Researcher: The target is a bacterial carboxymuconolactone decarboxylase family protein: MSIIKPLDELSDIKTKKLAEFFNETLGFCPNSVLTMQKKPNLAAAFINLNKAVMENNGTLTPEFKRLIAFISSSAAGCRYCQAHTSLAAKRYGSSDERLKAVWDYENSDLFSKKEKIALKFTHLSSINPIQEDDQLRKMLLDEWSENDVIEIIGVIALFGFLNRWNDIMGTKLEDGAIEHSRNYLSDFDWEIGKHH

The starting design is an 82-residue minibinder: NEILERQLEIVEALFDFVFKIYRKVTHELHKVANAVPEDEEAAEERRRELEVLTAQAFVLSQILLVLSDEKNFLFREIEASQ

Modelled complex:
Amino acid sequence: MSIIKPLDELSDIKTKKLAEFFNETLGFCPNSVLTMQKKPNLAAAFINLNKAVMENNGTLTPEFKRLIAFISSSAAGCRYCQAHTSLAAKRYGSSDERLKAVWDYENSDLFSKKEKIALKFTHLSSINPIQEDDQLRKMLLDEWSENDVIEIIGVIALFGFLNRWNDIMGTKLEDGAIEHSRNYLSDFDWEIGKHH
Amino acid sequence: NEILERQLEIVEALFDFVFKIYRKVTHELHKVANAVPEDEEAAEERRRELEVLTAQAFVLSQILLVLSDEKNFLFREIEASQ
Repeated sequence: MSIIKPLDELSDIKTKKLAEFFNETLGFCPNSVLTMQKKPNLAAAFINLNKAVMENNGTLTPEFKRLIAFISSSAAGCRYCQAHTSLAAKRYGSSDERLKAVWDYENSDLFSKKEKIALKFTHLSSINPIQEDDQLRKMLLDEWSENDVIEIIGVIALFGFLNRWNDIMGTKLEDGAIEHSRNYLSDFDWEIGKHH
Repeated sequence: NEILERQLEIVEALFDFVFKIYRKVTHELHKVANAVPEDEEAAEERRRELEVLTAQAFVLSQILLVLSDEKNFLFREIEASQ
């Protein structure tokens, strides 16, 4: 039930080249970008931001960045972004067990103390109003370098933009993401809803 | 200071308890908000459910905010006492 129908494909050559990033991340160009392409400067700016945020220059792994994005999207209630971030985490090597346990990370042995602190910070930073606190910030800085903290916050903020965009737009969920969600998000009571 | 640390533990436990409830309410809120109603009767029921769940989530978020402020106060007092 998308407010604006996405383009079938990217038309701008500069945007096409930038968007190759999503073939690696998702296996397809997301409908969020195909809708943004109707404003090519917006699409190009967004793709460049997304690439910069998701680039791995510290000890965060590509897989764990996508789990951070999944927690952030789940806390915000964006079903489109839940599907995409879960799919991306799987593509970057997340095990089935980690994907299925990540929402309940506090009670799982599959996540280290360091990871649990980052996921709790993400969760409490992704609700409105933000509920992360001074103690949690200190714990985060004790476990993660300044560079890694910048990357964590960058992912949270990027998905703040995407969660709002896709939830407002009702962006149509792509077939590959639907298939993934049926296989991996059933325990979250996930449904496609308005994103069909 | 043992008194401040005990107080912080209590506020942390209250925060975690309320947050568990908040997670359940917001999960249902997001599920209802994402649904596409089949007819006008379903759409009216969805509107009523959203109204209740939104009010519940709001009240819970205000309780969490108060508890978070108290956690910050106690944490800062403990840090200052060291």

Where do they meet?

Modeller: The binder's first helix runs past target His123, Leu124 and Ile127 toward the C-terminal loop around Asp189 and Lys194. Its second helix faces the target stretch from Pro129 to Lys138, which includes the acidic Asp133 and Asp134. These structures and every effect on binding are computed rather than measured.

Researcher: What does K71H do in the second helix?

Modeller: Predicted binding is reduced. Binder Lys71 forms a salt bridge with target Asp133, which a shorter, mostly neutral histidine would probably lose. The new design has no reliable pose to confirm that.

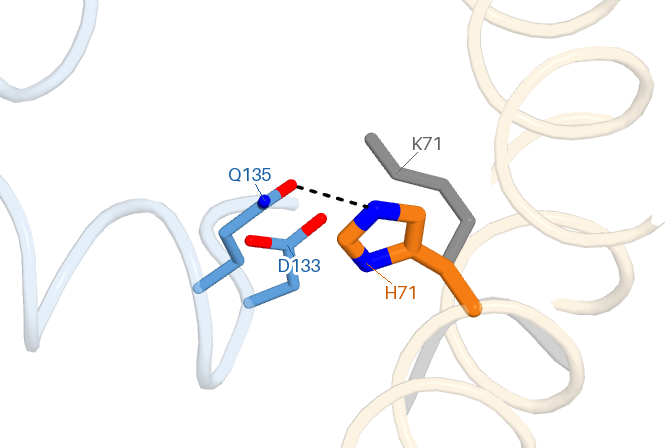
K71H is shown near target Asp133 and Gln135, with the old side chain gray, the new one orange and target residues blue. The close-ups each come from a single predicted structure, whose polar contacts are dashed; the text goes by what most predictions agree on, which may be fewer bonds.

Researcher: And K71R, which keeps the charge?

Modeller: The calculation disfavors it too, and leaves its placement uncertain. Positive charge alone seems insufficient, so lysine's shape may matter for pairing with target Asp133.

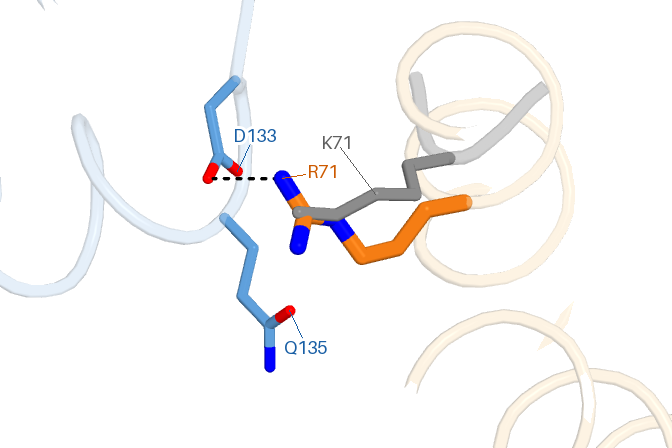
K71R is shown beside target Asp133 and Gln135.

Researcher: What about V36I in the binder's loop?

Modeller: Predicted binding is essentially unchanged, so Val36 stays. Valine rests against target Lys194, and isoleucine also reaches Gly193 and His196, apparently to little benefit.

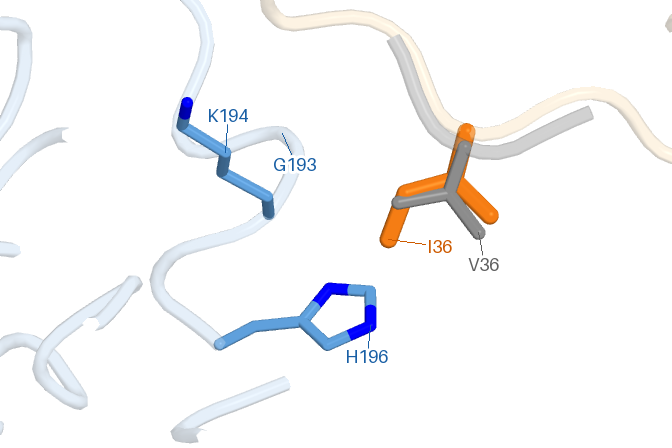
V36I appears with target Gly193, Lys194 and His196.

Researcher: How does F75K fare in the second helix?

Modeller: It is predicted to destabilize the complex. Binder Phe75 lies against target Asp134, Gln135 and Lys138. Lysine's contacts are unresolved, but it presumably cannot replace the ring's broad packing surface.

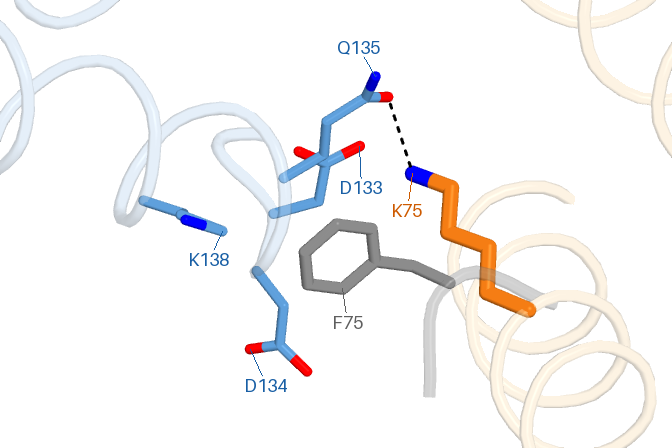
F75K is drawn among target Asp133, Asp134, Gln135 and Lys138.

Researcher: And F19H in the first helix?

Modeller: This lowers predicted binding. Binder Phe19 sits against target His123 and Leu124. A smaller, more polar ring may suit that patch less well, though no dependable structure emerges for it.

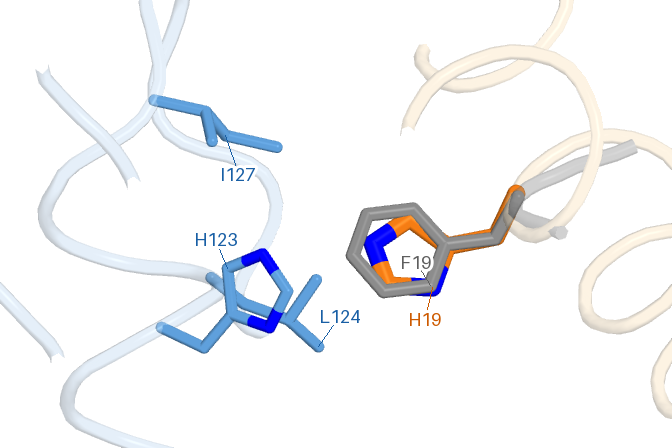
F19H is shown with target His123, Leu124 and Ile127.

Researcher: What happens with N72I?

Modeller: It is disfavored by the calculation. Binder Asn72, in the second helix, touches target Asp134 and hydrogen-bonds to its backbone. The new arrangement is uncertain, but an isoleucine side chain cannot make that bond, which may explain the loss.

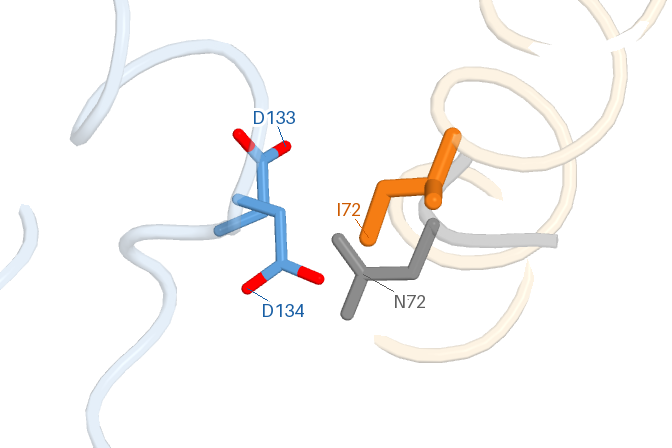
N72I appears beside target Asp133 and Asp134.

Researcher: And R76P, a turn further along?

Modeller: Predicted binding falls, leaving the start as the best design so far. Proline cannot form binder Arg76's salt bridge to target Asp134, and it may also distort the helix. Without a trustworthy pose, I cannot separate those effects.

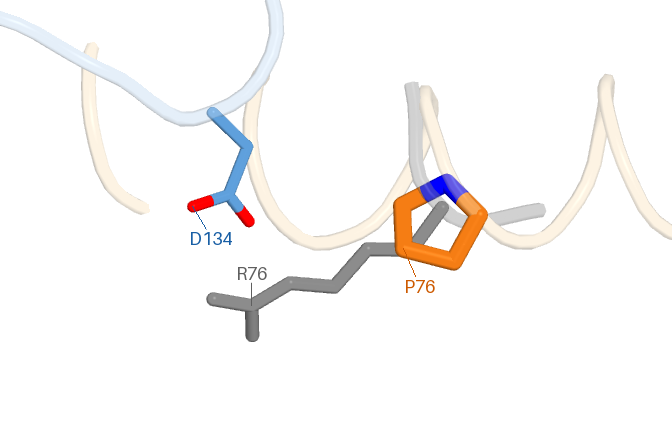
R76P is drawn with target Asp134.

Researcher: What do S68R and F75R do together?

Modeller: Predicted binding is improved, and both are carried forward. Binder Ser68 only grazes target Gln131, Glu132 and Asp133. Arg68 lies against all three and hydrogen-bonds to the backbone of target Ile130, despite approaching the like charge of target Arg137.

Binder Arg75 trades the ring's contacts with target Asp134 and Lys138 for a salt bridge to Asp133 and a hydrogen bond to Gln135. Elsewhere, binder Leu65 gains a backbone hydrogen bond to target Gln131, while binder Glu12 loses its bond to target Gln135 and binder Phe15 leaves target Leu124. Arginines plausibly suit this acidic stretch, but this design cannot assign credit to either.

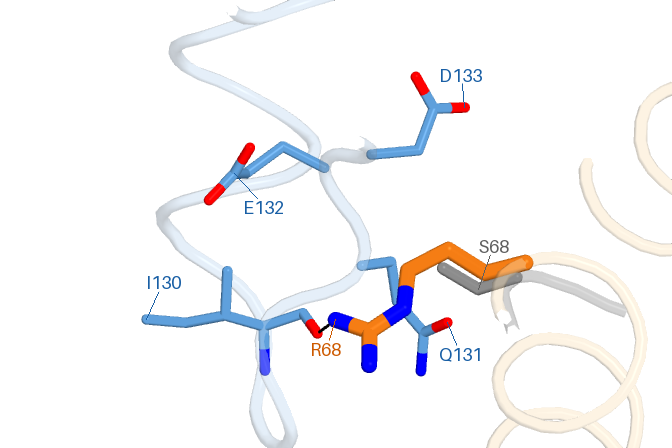
S68R is shown with target Ile130, Gln131, Glu132 and Asp133.

Researcher: What about adding F19M and N72E?

Modeller: The pair is predicted to destabilize the complex, and its geometry is unclear. Methionine removes the ring facing target His123 and Leu124, while glutamate brings negative charge toward target Asp134, where asparagine made a hydrogen bond. Either could be responsible.

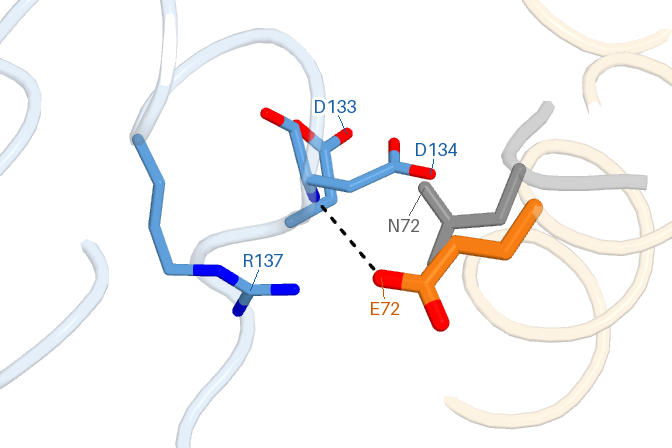
N72E appears near target Asp133, Asp134 and Arg137.

Researcher: And F19Y alone?

Modeller: Predicted binding is reduced. Tyrosine keeps the ring but adds a hydroxyl, which may fit poorly by target His123 and Leu124. That is an inference, since the design cannot be placed reliably.

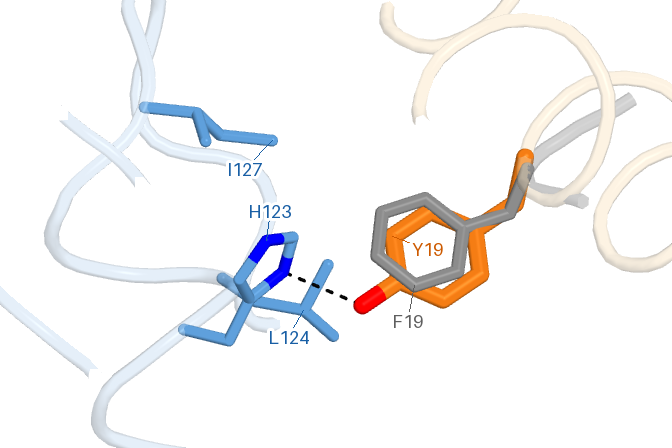
F19Y is drawn beside target His123, Leu124 and Ile127.

Researcher: How does V36A compare?

Modeller: The calculation disfavors it. In the best design so far, Val36 contacts target Gly193 and Lys194, whereas alanine merely brushes Gly193 and His196. Binder Arg68 also loses contact with target Glu132. The loop position seems to need more bulk than a methyl group.

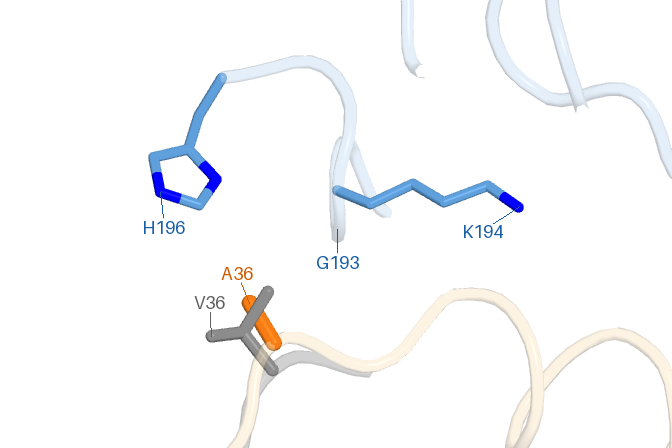
V36A is shown with target Gly193, Lys194 and His196.

Researcher: What about E12D with H30D, both in the first helix?

Modeller: Predicted binding is greatly reduced, with no credible pose. Binder Glu12 now hardly reaches target Gln135, while binder His30 rests on target Gly77. Replacing that ring with a short, charged side chain could be costly, but the substitutions are not separated.

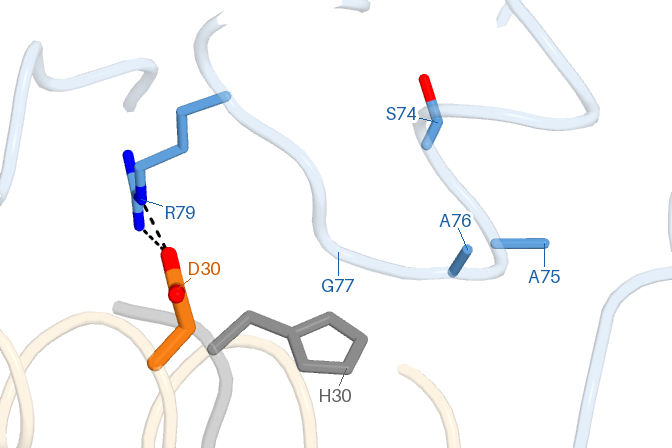
H30D appears with target Ser74, Ala75, Ala76, Gly77 and Arg79.

Researcher: And L65T in the second helix?

Modeller: It is predicted to stabilize the complex and joins the best design so far. Threonine gives up leucine's packing against target Pro129, but keeps the backbone hydrogen bond to target Gln131 and adds one from its side chain. A small hydroxyl-bearing residue seems better matched to that glutamine's amide.

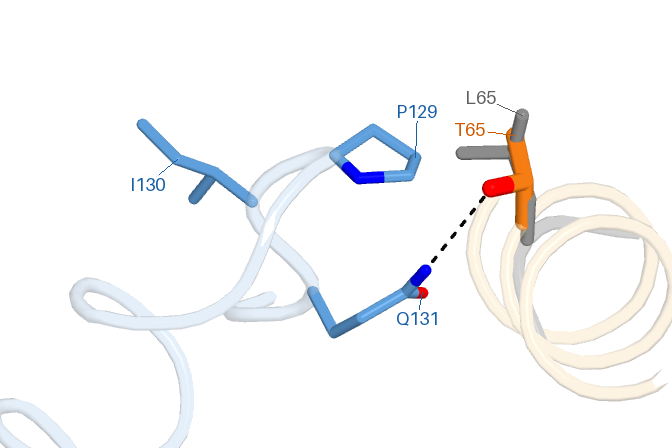
L65T is drawn near target Pro129, Ile130 and Gln131.

Researcher: What follows from H27F with N34V?

Modeller: The calculation strongly disfavors this design. In the first helix, binder Phe27 settles against target Phe188 and Asp189, which histidine only skimmed. Binder Val34 retains asparagine's contact with target Arg79 and its backbone bond to target Lys194, but loses the hydrogen bonds to the backbone of target Glu191 and Ile192. That loss is a plausible cause, although Phe27 may contribute.

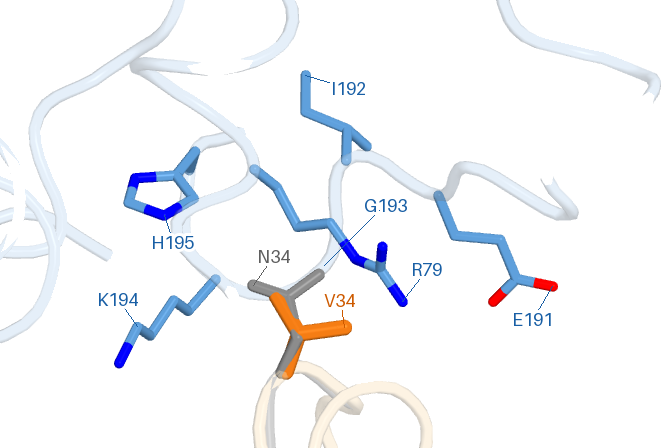
N34V is shown among target Arg79, Glu191, Ile192 and Lys194.

Researcher: And N34K with L64Q?

Modeller: Predicted binding drops sharply, and the new contacts cannot be trusted. Lysine may be too long to reproduce binder Asn34's bonds to the target backbone. Binder Leu64, which leans on target Gln131, also changes, so the blame may be shared.

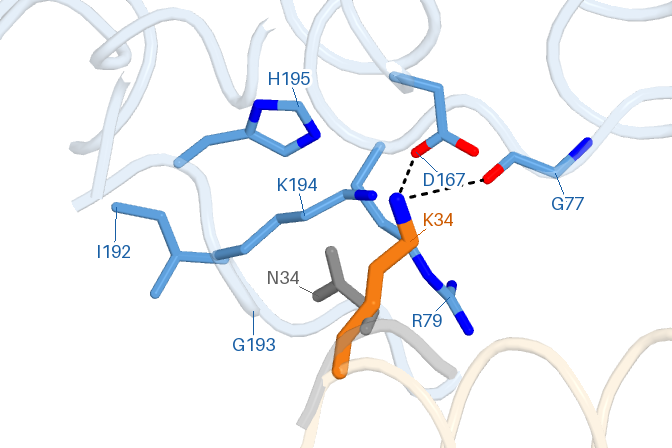
N34K appears with target Arg79, Asp167, Ile192 and Lys194.

Researcher: What does V36L do?

Modeller: It leaves predicted binding about the same, and valine is retained. Leucine adds target His196 to the contacts with Gly193 and Lys194. As with isoleucine, the extra reach brings no evident gain.

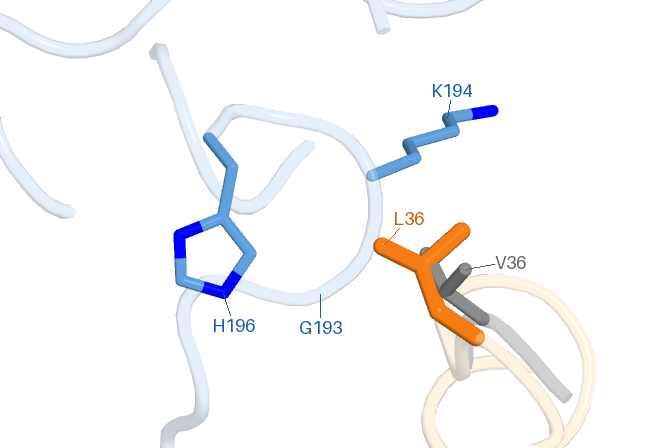
V36L is drawn beside target Gly193, Lys194 and His196.

Researcher: And N34F by itself?

Modeller: It is predicted to destabilize the complex severely. No convincing pose results, but a bulky ring cannot make asparagine's side-chain bonds to target Glu191 and Ile192, and it may crowd that loop. This single substitution shows that binder position 34 is sensitive in its own right.

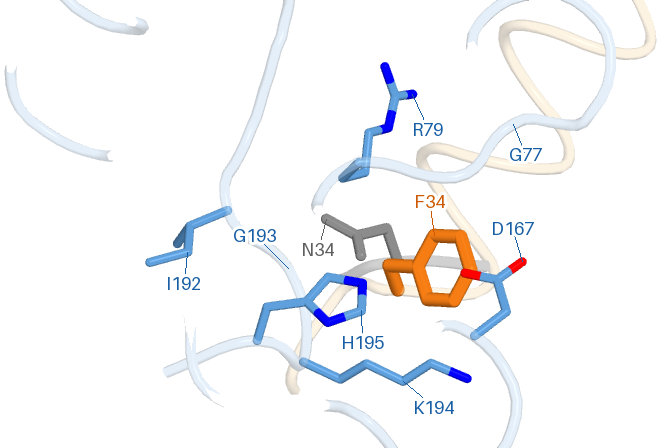
N34F is shown near target Gly77, Arg79, Ile192 and Lys194.

Researcher: What about R75F, which restores the starting residue?

Modeller: The calculation favors it, and it is kept. Binder Arg75's salt bridge to target Asp133 gives way to a ring lying across target Asp134, Gln135 and Lys138. That packing apparently also outweighs the loss of binder Thr65's backbone bond to target Gln131 and binder Arg68's contact with target Glu132. This suggests that S68R drove the earlier paired gain.

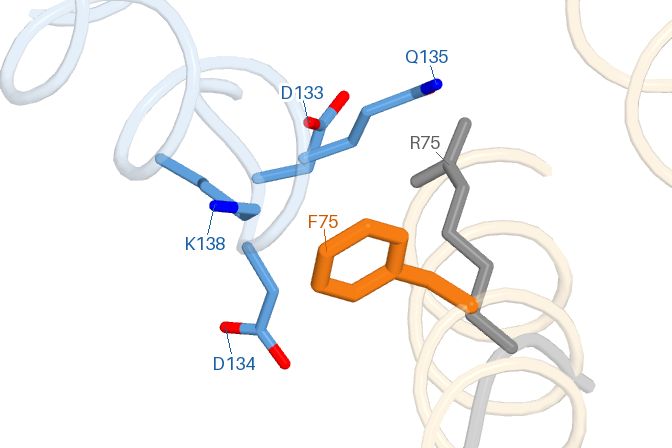
R75F appears among target Asp133, Asp134, Gln135 and Lys138.

Researcher: Which design is best overall?

Modeller: The one carrying L65T and S68R, with Phe75 restored: NEILERQLEIVEALFDFVFKIYRKVTHELHKVANAVPEDEEAAEERRRELEVLTAQAFVLSQILTVLRDEKNFLFREIEASQ

Its predicted binding is greatly improved over the start, and its interface is modelled with confidence.

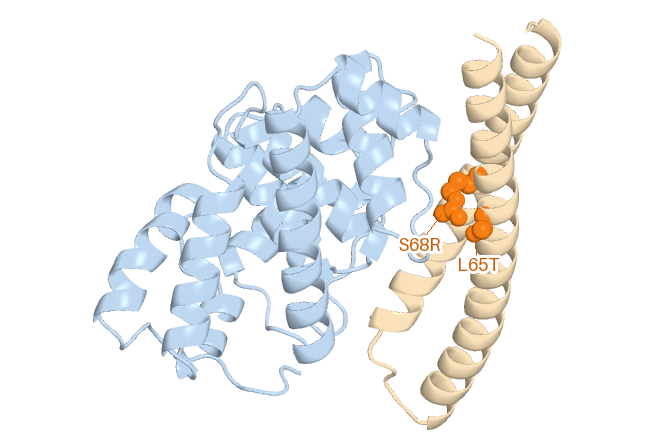
The final complex shows the target in pale blue and the binder in pale orange, with the changed side chains, Thr65 and Arg68, as orange spheres.

Researcher: What does this target want from a binder?

Modeller: On the binder's second helix, the predictions favor Thr65 and Arg68 hydrogen-bonding to target Gln131 and the Ile130 backbone. They favor binder Lys71, Asn72 and Arg76 facing target Asp133 and Asp134, with phenylalanine rather than a positive side chain at 75.

On the first helix, they favor Phe19 against target His123 and Leu124, and Asn34 beside the target's C-terminal loop, although its side-chain hydrogen bonds are absent from the final model. Binder His30 may matter too, on the evidence of a paired substitution. At loop position 36, valine, isoleucine and leucine serve about equally.

The predictions argue against alanine at 36, more polar rings at 19, a bulky ring at 34, isoleucine at 72, proline at 76, and replacing Lys71 even with arginine.